Client: A histidine sits on an exposed strand of my target, an acyl dehydratase from Ferrimonas, and my 63-residue minibinder gathers around it.

Target: MLDTTHIGHRFPPFRVPLEAGRLAFFCRTIGETNPLYFDLQVAREAGLPGVMMPPTFLFSLDLESPQAWPVLTLLDMDIAKVLHGGQEFEYLKPVYSGDSIEVHSQVENIVARKGGRLELVELQNHYLDRAGEMVARAKVTLVYCND

Starting binder: MIPTLYKLEFDNGKEYEISIEKSKEENSLSEDYFLQIAKKIHKPIAEELKKSGGKLKVKFYLI

Predicted starting complex, target first:
Amino acid sequence: MLDTTHIGHRFPPFRVPLEAGRLAFFCRTIGETNPLYFDLQVAREAGLPGVMMPPTFLFSLDLESPQAWPVLTLLDMDIAKVLHGGQEFEYLKPVYSGDSIEVHSQVENIVARKGGRLELVELQNHYLDRAGEMVARAKVTLVYCND
Amino acid sequence: MIPTLYKLEFDNGKEYEISIEKSKEENSLSEDYFLQIAKKIHKPIAEELKKSGGKLKVKFYLI
């Protein structure tokens, strides 16, 4: 059984620079062909301050912490028992290369299901730009399988 | 290998079923797992963001 006294725990925030080369590599990996995501010249000609951050790059931001998935250590979770249960995301403001994103994450809830055979760990993530404005937020659900 | 099924939902009622394949030896928190997800959900999300002007709510969850 996961220790519910950690509900509300806030992880140390970390900052990820959005370098155009990094974003372009991600775009090639996921098959994005729109040059607004990887060609600075095209983006600038379209009036953008940089290439667009791909919306699914939020997943990559979460993994850039000094320790990927620090909740596993906090709650003493066996990664072999963890499923990614999904994410709810809200995009609030476009983000471009040249900015940096500060990631704030906290344990929002820990809930038992199926008599304790499954436990849901909900993380709330806030993504702030360099000006301190929230550009996105996500609720990440991990499913912990105790059987 | 048994595929993991997710639903991708937008507030406008559009939804998609997403299948992610993982071997028993792989964990579901790896970069490769998330890249598989990103490859499948990026295009629908990018299209809806373009229509909405950059604000969008999305639900992605196990089914």

Consultant: That is the target's His84. The binder's third strand pairs with the target strand running from Gly85 to Tyr91, its helix lies over the target's Pro55, Thr56 and Phe59, and a loop reaches the target's Trp69. Every structure and binding effect here is a computational judgment, not a measurement.

Client: What is the net effect of Val58Phe + Phe60Met on the binder?

Consultant: No net effect on predicted binding. Both new side chains reach the target's Phe59, while position 60 gives up the target's His84. The strand pairing holds, and the starting design remains the baseline.

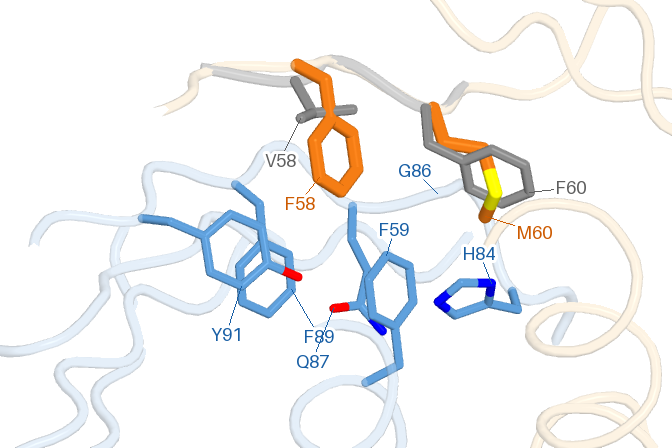
Val58Phe + Phe60Met, with old side chains in gray, new ones in orange, and target residues including Phe59, His84 and Phe89 in blue. Each close-up shows one of several predicted models, with close polar atoms joined by dashes; the text follows the consensus of the predictions, so the two can differ.

Client: Tell me whether Glu31Ser + Ile45Val affects binding.

Consultant: It doesn't appear to in the predictions. Serine nearly loses the target's Leu63, and valine drops the target's Phe89 but keeps Pro55 and Tyr91, which may be enough.

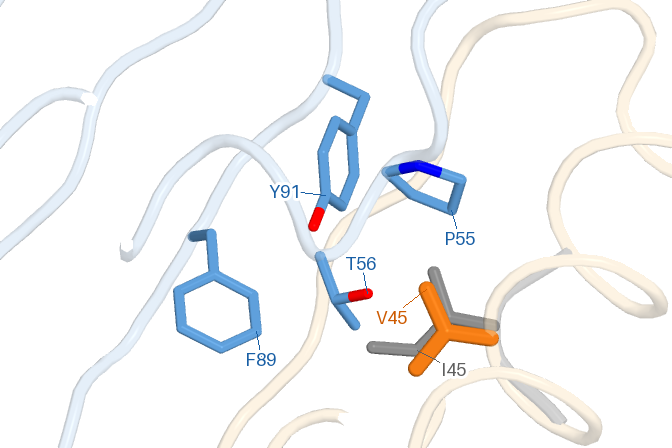
Ile45Val beside the target's Pro55, Phe89 and Tyr91.

Client: Would Glu31Gln + Phe34Leu + Ala38Ser + Ile41Phe count as affinity-maturing?

Consultant: No, modelled affinity stays flat. Leu34 trades the target's Phe59 and Trp69 for Ser60 and Leu63. Ser38 hydrogen-bonds to the target's Thr56 backbone, while Phe41 keeps only Phe59. Gains and losses may cancel.

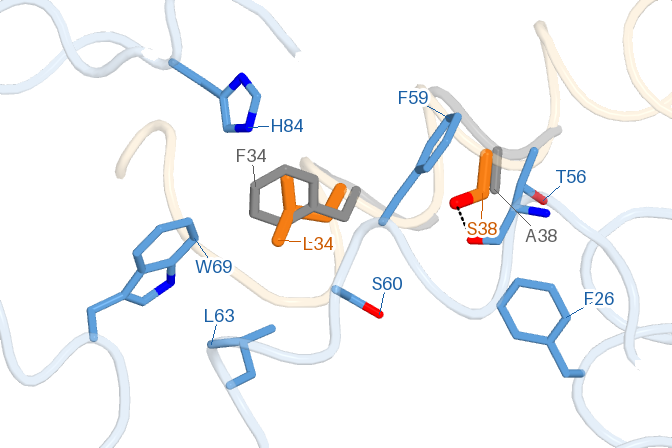
Phe34Leu + Ala38Ser among the target's Thr56, Phe59, Leu63 and Trp69.

Client: Does Lys22Ile + Asn27Ser + His42Gln + Val58Ala bring stronger binding?

Consultant: No, computed binding matches the baseline. Gln42 keeps histidine's hydrogen bond to the target's Glu32 and adds bonds to Thr56, but the smaller Ala58 loses the target's Tyr91. Position 22 lies off the interface, and Ser27 still meets the target's Ile79.

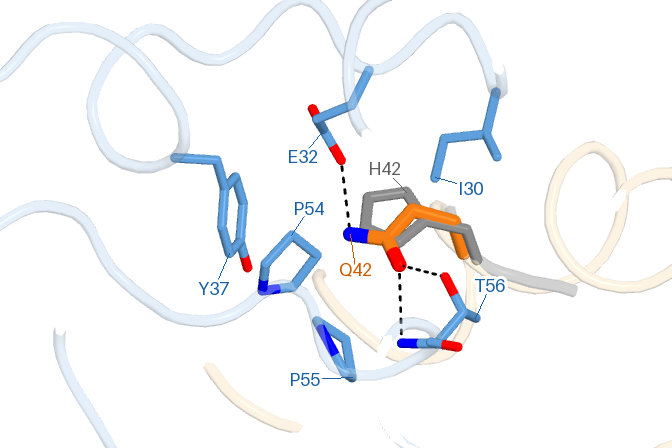
His42Gln near the target's Glu32, Pro55 and Thr56.

Client: Is Glu31Phe + His42Phe + Leu56Asn + Val58Phe harmful or helpful?

Consultant: Harmful, by the prediction. Phe42 touches more of the target but cannot hydrogen-bond to its Glu32, and Asn56 keeps only a backbone bond to its Tyr91. Either could contribute, though this step doesn't separate the swaps.

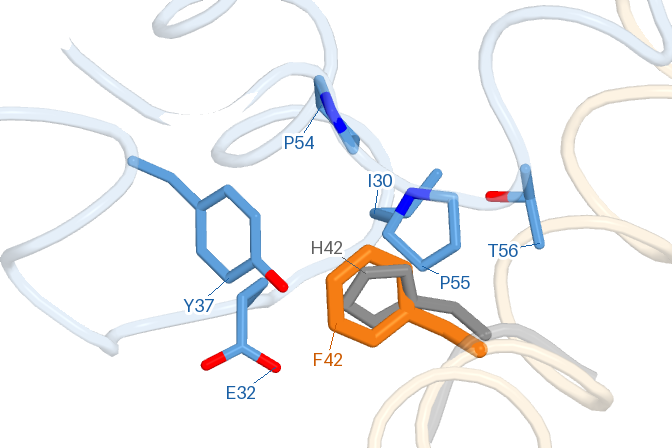
His42Phe among the target's Ile30, Glu32, Tyr37 and Thr56.

Client: Gain, loss or no change from Asn27Asp + Ile37Leu?

Consultant: No change is expected. Each swap roughly preserves size and keeps its target partner, Ile79 and Phe59 respectively.

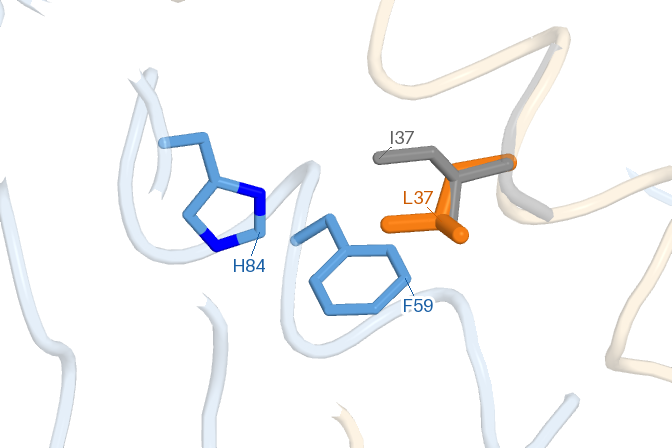
Ile37Leu beside the target's Phe59 and His84.

Client: What is the net effect of Tyr61Ser + Leu62Ser?

Consultant: None is predicted. Position 61 only grazes the target either way. Ser62 keeps the backbone pairing with the target's Gly85 and replaces leucine's packing with another hydrogen bond, so neither large side chain seems essential.

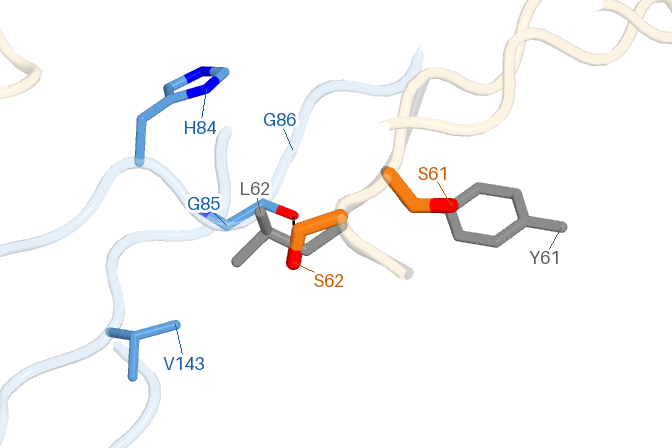
Tyr61Ser + Leu62Ser along the target's His84, Gly85 and Gly86.

Client: Tell me whether Lys39Thr + Leu56Ile affects binding.

Consultant: It doesn't seem to, as modelled. Thr39 loses the target's Thr29 but holds Ile30, and Ile56, still hydrophobic, rests against the target's Tyr91 as leucine does.

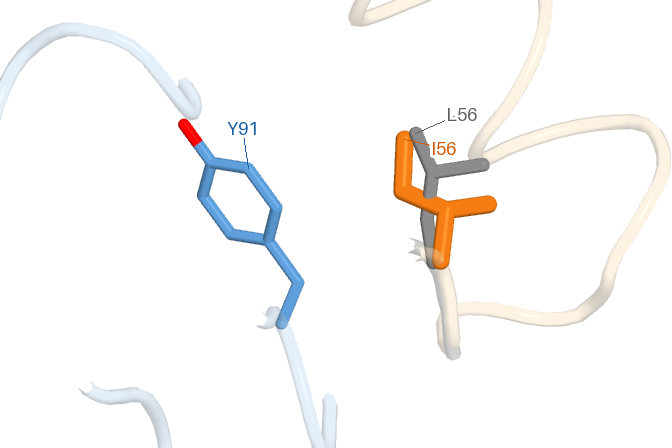
Leu56Ile beside the target's Tyr91.

Client: Would Ile37Leu + His42Gln mature affinity?

Consultant: No, predicted affinity stays level. Leu37 stays on the target's Phe59, and Gln42 again bonds to the target's Glu32 and Thr56 while leaving Pro54. Extra hydrogen bonds evidently don't guarantee a gain.

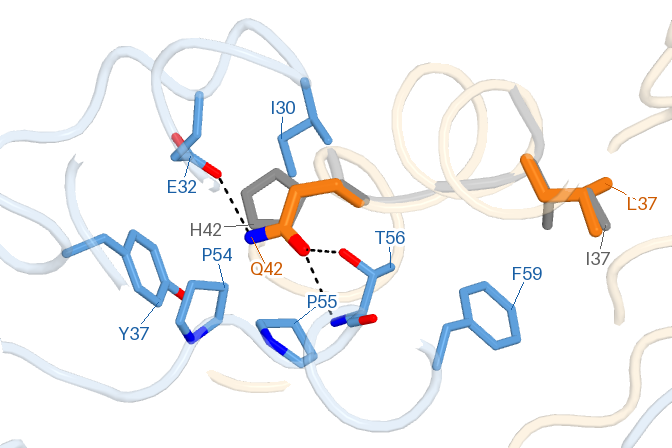
Ile37Leu + His42Gln with the target's Glu32, Thr56 and Phe59.

Client: Does Ile45Glu + Gly54Leu bind more strongly than the baseline?

Consultant: No, computed binding weakens. Glu45 loses the target's Phe89 and Tyr91, plausibly because a charge suits that aromatic patch poorly. Leu54 reaches the target's Pro94 but replaces a flexible loop glycine, and the binder's His42 slips off the target's Pro54 and Pro55.

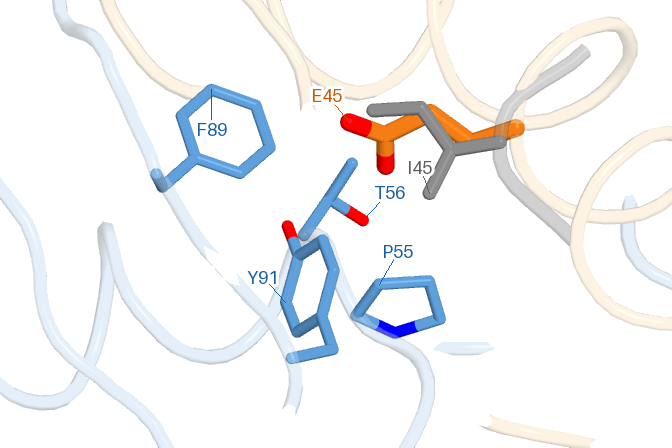
Ile45Glu facing the target's Pro55, Phe89 and Tyr91.

Client: Is Ile45Val + Lys57Glu harmful or helpful?

Consultant: Neither, by the prediction. Valine again keeps the target's Pro55 and Tyr91. Glu57 puts a like charge beside the target's Glu90, yet still lies against it with no apparent net cost.

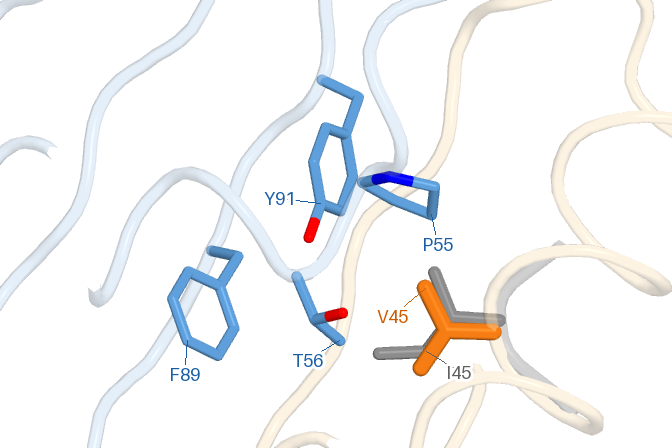
Ile45Val with the target's Pro55, Thr56, Phe89 and Tyr91.

Client: Gain, loss or no change from Leu49Ile + Gly54Met?

Consultant: A predicted loss. Ile49 keeps the target's Pro55 and Tyr91, and Met54 settles against the target's Tyr91, Lys93 and Pro94, so contacts don't explain it. Both steps replacing Gly54 fare worse, suggesting the loop needs glycine's backbone freedom.

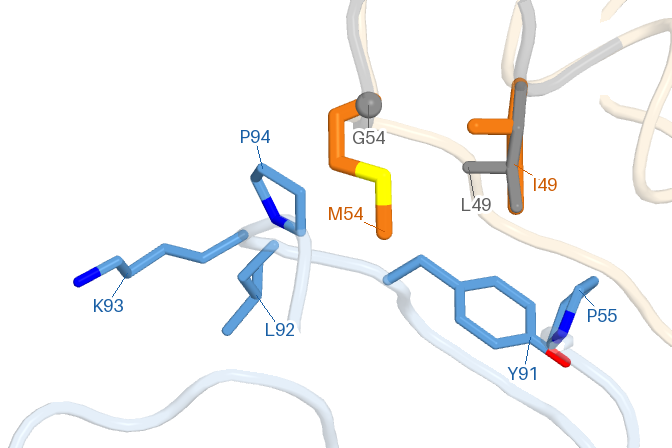
Leu49Ile + Gly54Met near the target's Pro55, Tyr91, Lys93 and Pro94.

Client: What is the net effect of His42Asn + Val58Ala?

Consultant: A net gain in predicted binding, and both swaps enter the baseline. Asn42 keeps the bond to the target's Glu32 and adds bonds to Thr56's side chain and backbone. Ala58 holds the target's Phe89 but loses Tyr91, and the binder's Ala46 gains the target's Pro55. Glutamine makes the same bonds without a gain, even alongside Ala58, so the shorter amide may simply fit better, though no step isolates it.

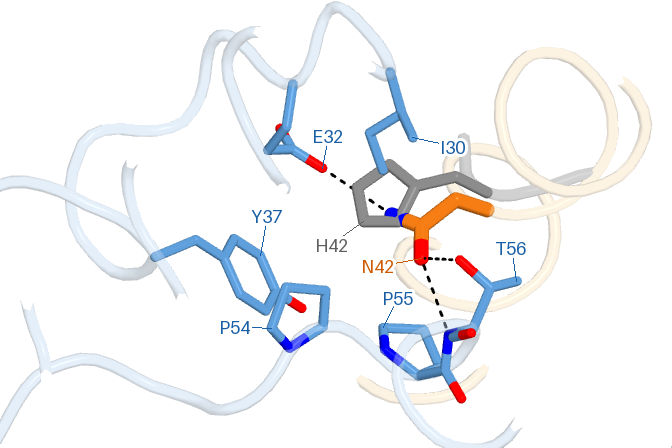
His42Asn among the target's Ile30, Glu32, Pro55 and Thr56.

Client: Tell me whether Ser28Asp + Glu31Pro + Lys55Phe + Ala58Lys affects binding.

Consultant: It seems to: modelled binding weakens sharply. Lys58 loses both packing and backbone pairing with the target's Phe89, perhaps because a long, charged side chain fits badly there. Asp28 loses the bond to the target's Val82 backbone. Pro31 and Phe55 keep their partners, though proline might disturb the helix.

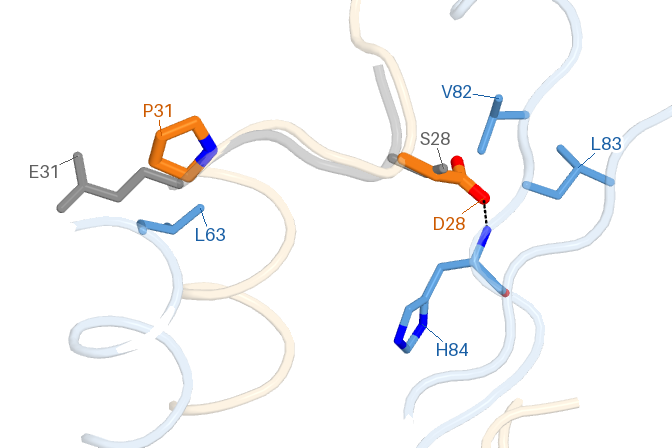
Ser28Asp + Glu31Pro beside the target's Leu63, Val82, Leu83 and His84.

Client: Would Ile37Phe + Lys39Leu + Leu56Asp + Lys57Asp be affinity-maturing?

Consultant: No, it erodes predicted affinity. The helix swaps keep their partners, but Asp56's side chain leaves the target's Tyr91, and Asp57 brings a like charge near the target's Glu90. The binder's Ile41 and Ala58 also stop packing against the target's Phe89. Adjacent aspartates, poor strand formers, may loosen this edge.

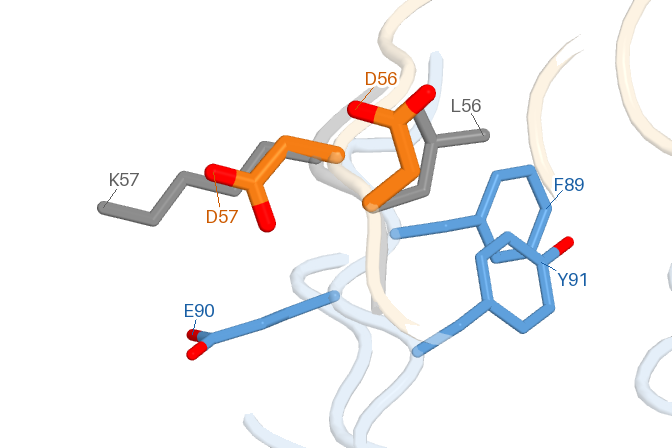
Leu56Asp + Lys57Asp opposite the target's Phe89, Glu90 and Tyr91.

Client: Does Thr4Ile + Ser28Met + Gln36Met + Phe60Leu bring stronger binding?

Consultant: Yes, stronger binding is predicted, and all four join the baseline. Met28 gives up serine's hydrogen bonds and lies against the target's Leu83 and His84. Leu60 leaves the target's His84 and Gly86 but stays paired with Gln87, while the binder's Tyr6 gains packing and a hydrogen bond with His84. That rearrangement may help. Ile4 and Met36 make no lasting target contact, though they could steady the fold.

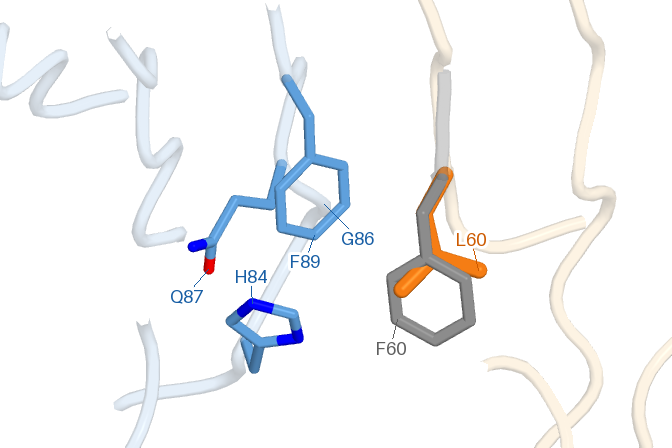
Phe60Leu beside the target's His84, Gly86, Gln87 and Phe89.

Client: Is Leu29Asn + Tyr33Leu + Phe34Leu + Lys39Leu harmful or helpful?

Consultant: Very harmful, by the prediction. The binder's Leu29 nestles among the target's Trp69, Leu72, Ile79 and Val82, with a backbone bond to Trp69, and polar Asn29 loses all of that. Leu34 drops the target's Trp69 and His84, while positions 33 and 39 change little. Phe34Leu is tolerated in an earlier combination, so Leu29Asn is the likelier cause.

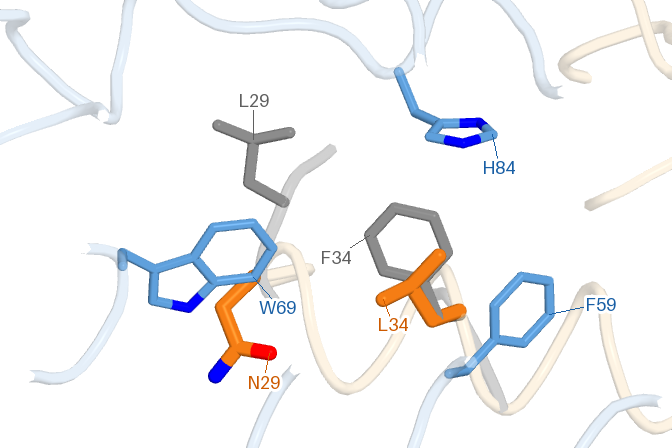
Leu29Asn + Phe34Leu near the target's Phe59, Trp69 and His84, with the old binder laid onto the new pose.

Client: Which design comes out best overall?

Consultant: The predictions favor the one carrying Thr4Ile + Ser28Met + Gln36Met + His42Asn + Val58Ala + Phe60Leu.

Final binder: MIPILYKLEFDNGKEYEISIEKSKEENMLSEDYFLMIAKKINKPIAEELKKSGGKLKAKLYLI

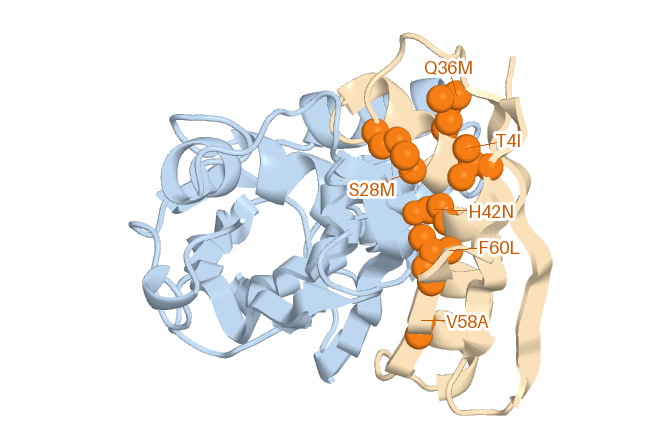
The final complex, with the target pale blue, the binder pale orange, and side chains that differ from the start as orange spheres.

Client: So what does this target want from a binder?

Consultant: The predictions favor a strand whose positions 56, 58, 60 and 62 pair with the target's backbone, with hydrophobic side chains at 56 and 58. They also favor the binder's Leu29 in the pocket by the target's Trp69, nonpolar residues at 34, 37 and 41 over its Phe59, and aliphatic ones at 45 and 49 against its Pro55 and Tyr91.

At binder position 42, they prefer a short amide bridging the target's Glu32 and Thr56, in company with Ala58. Around the target's His84, the favored binder combines Tyr6, Met28 and Leu60.

Because the swaps come in groups, the cautions are inferences: avoid polar residues at binder positions 29 and 56, charges at 45 and 58, phenylalanine at 42, and bulky replacements for Gly54.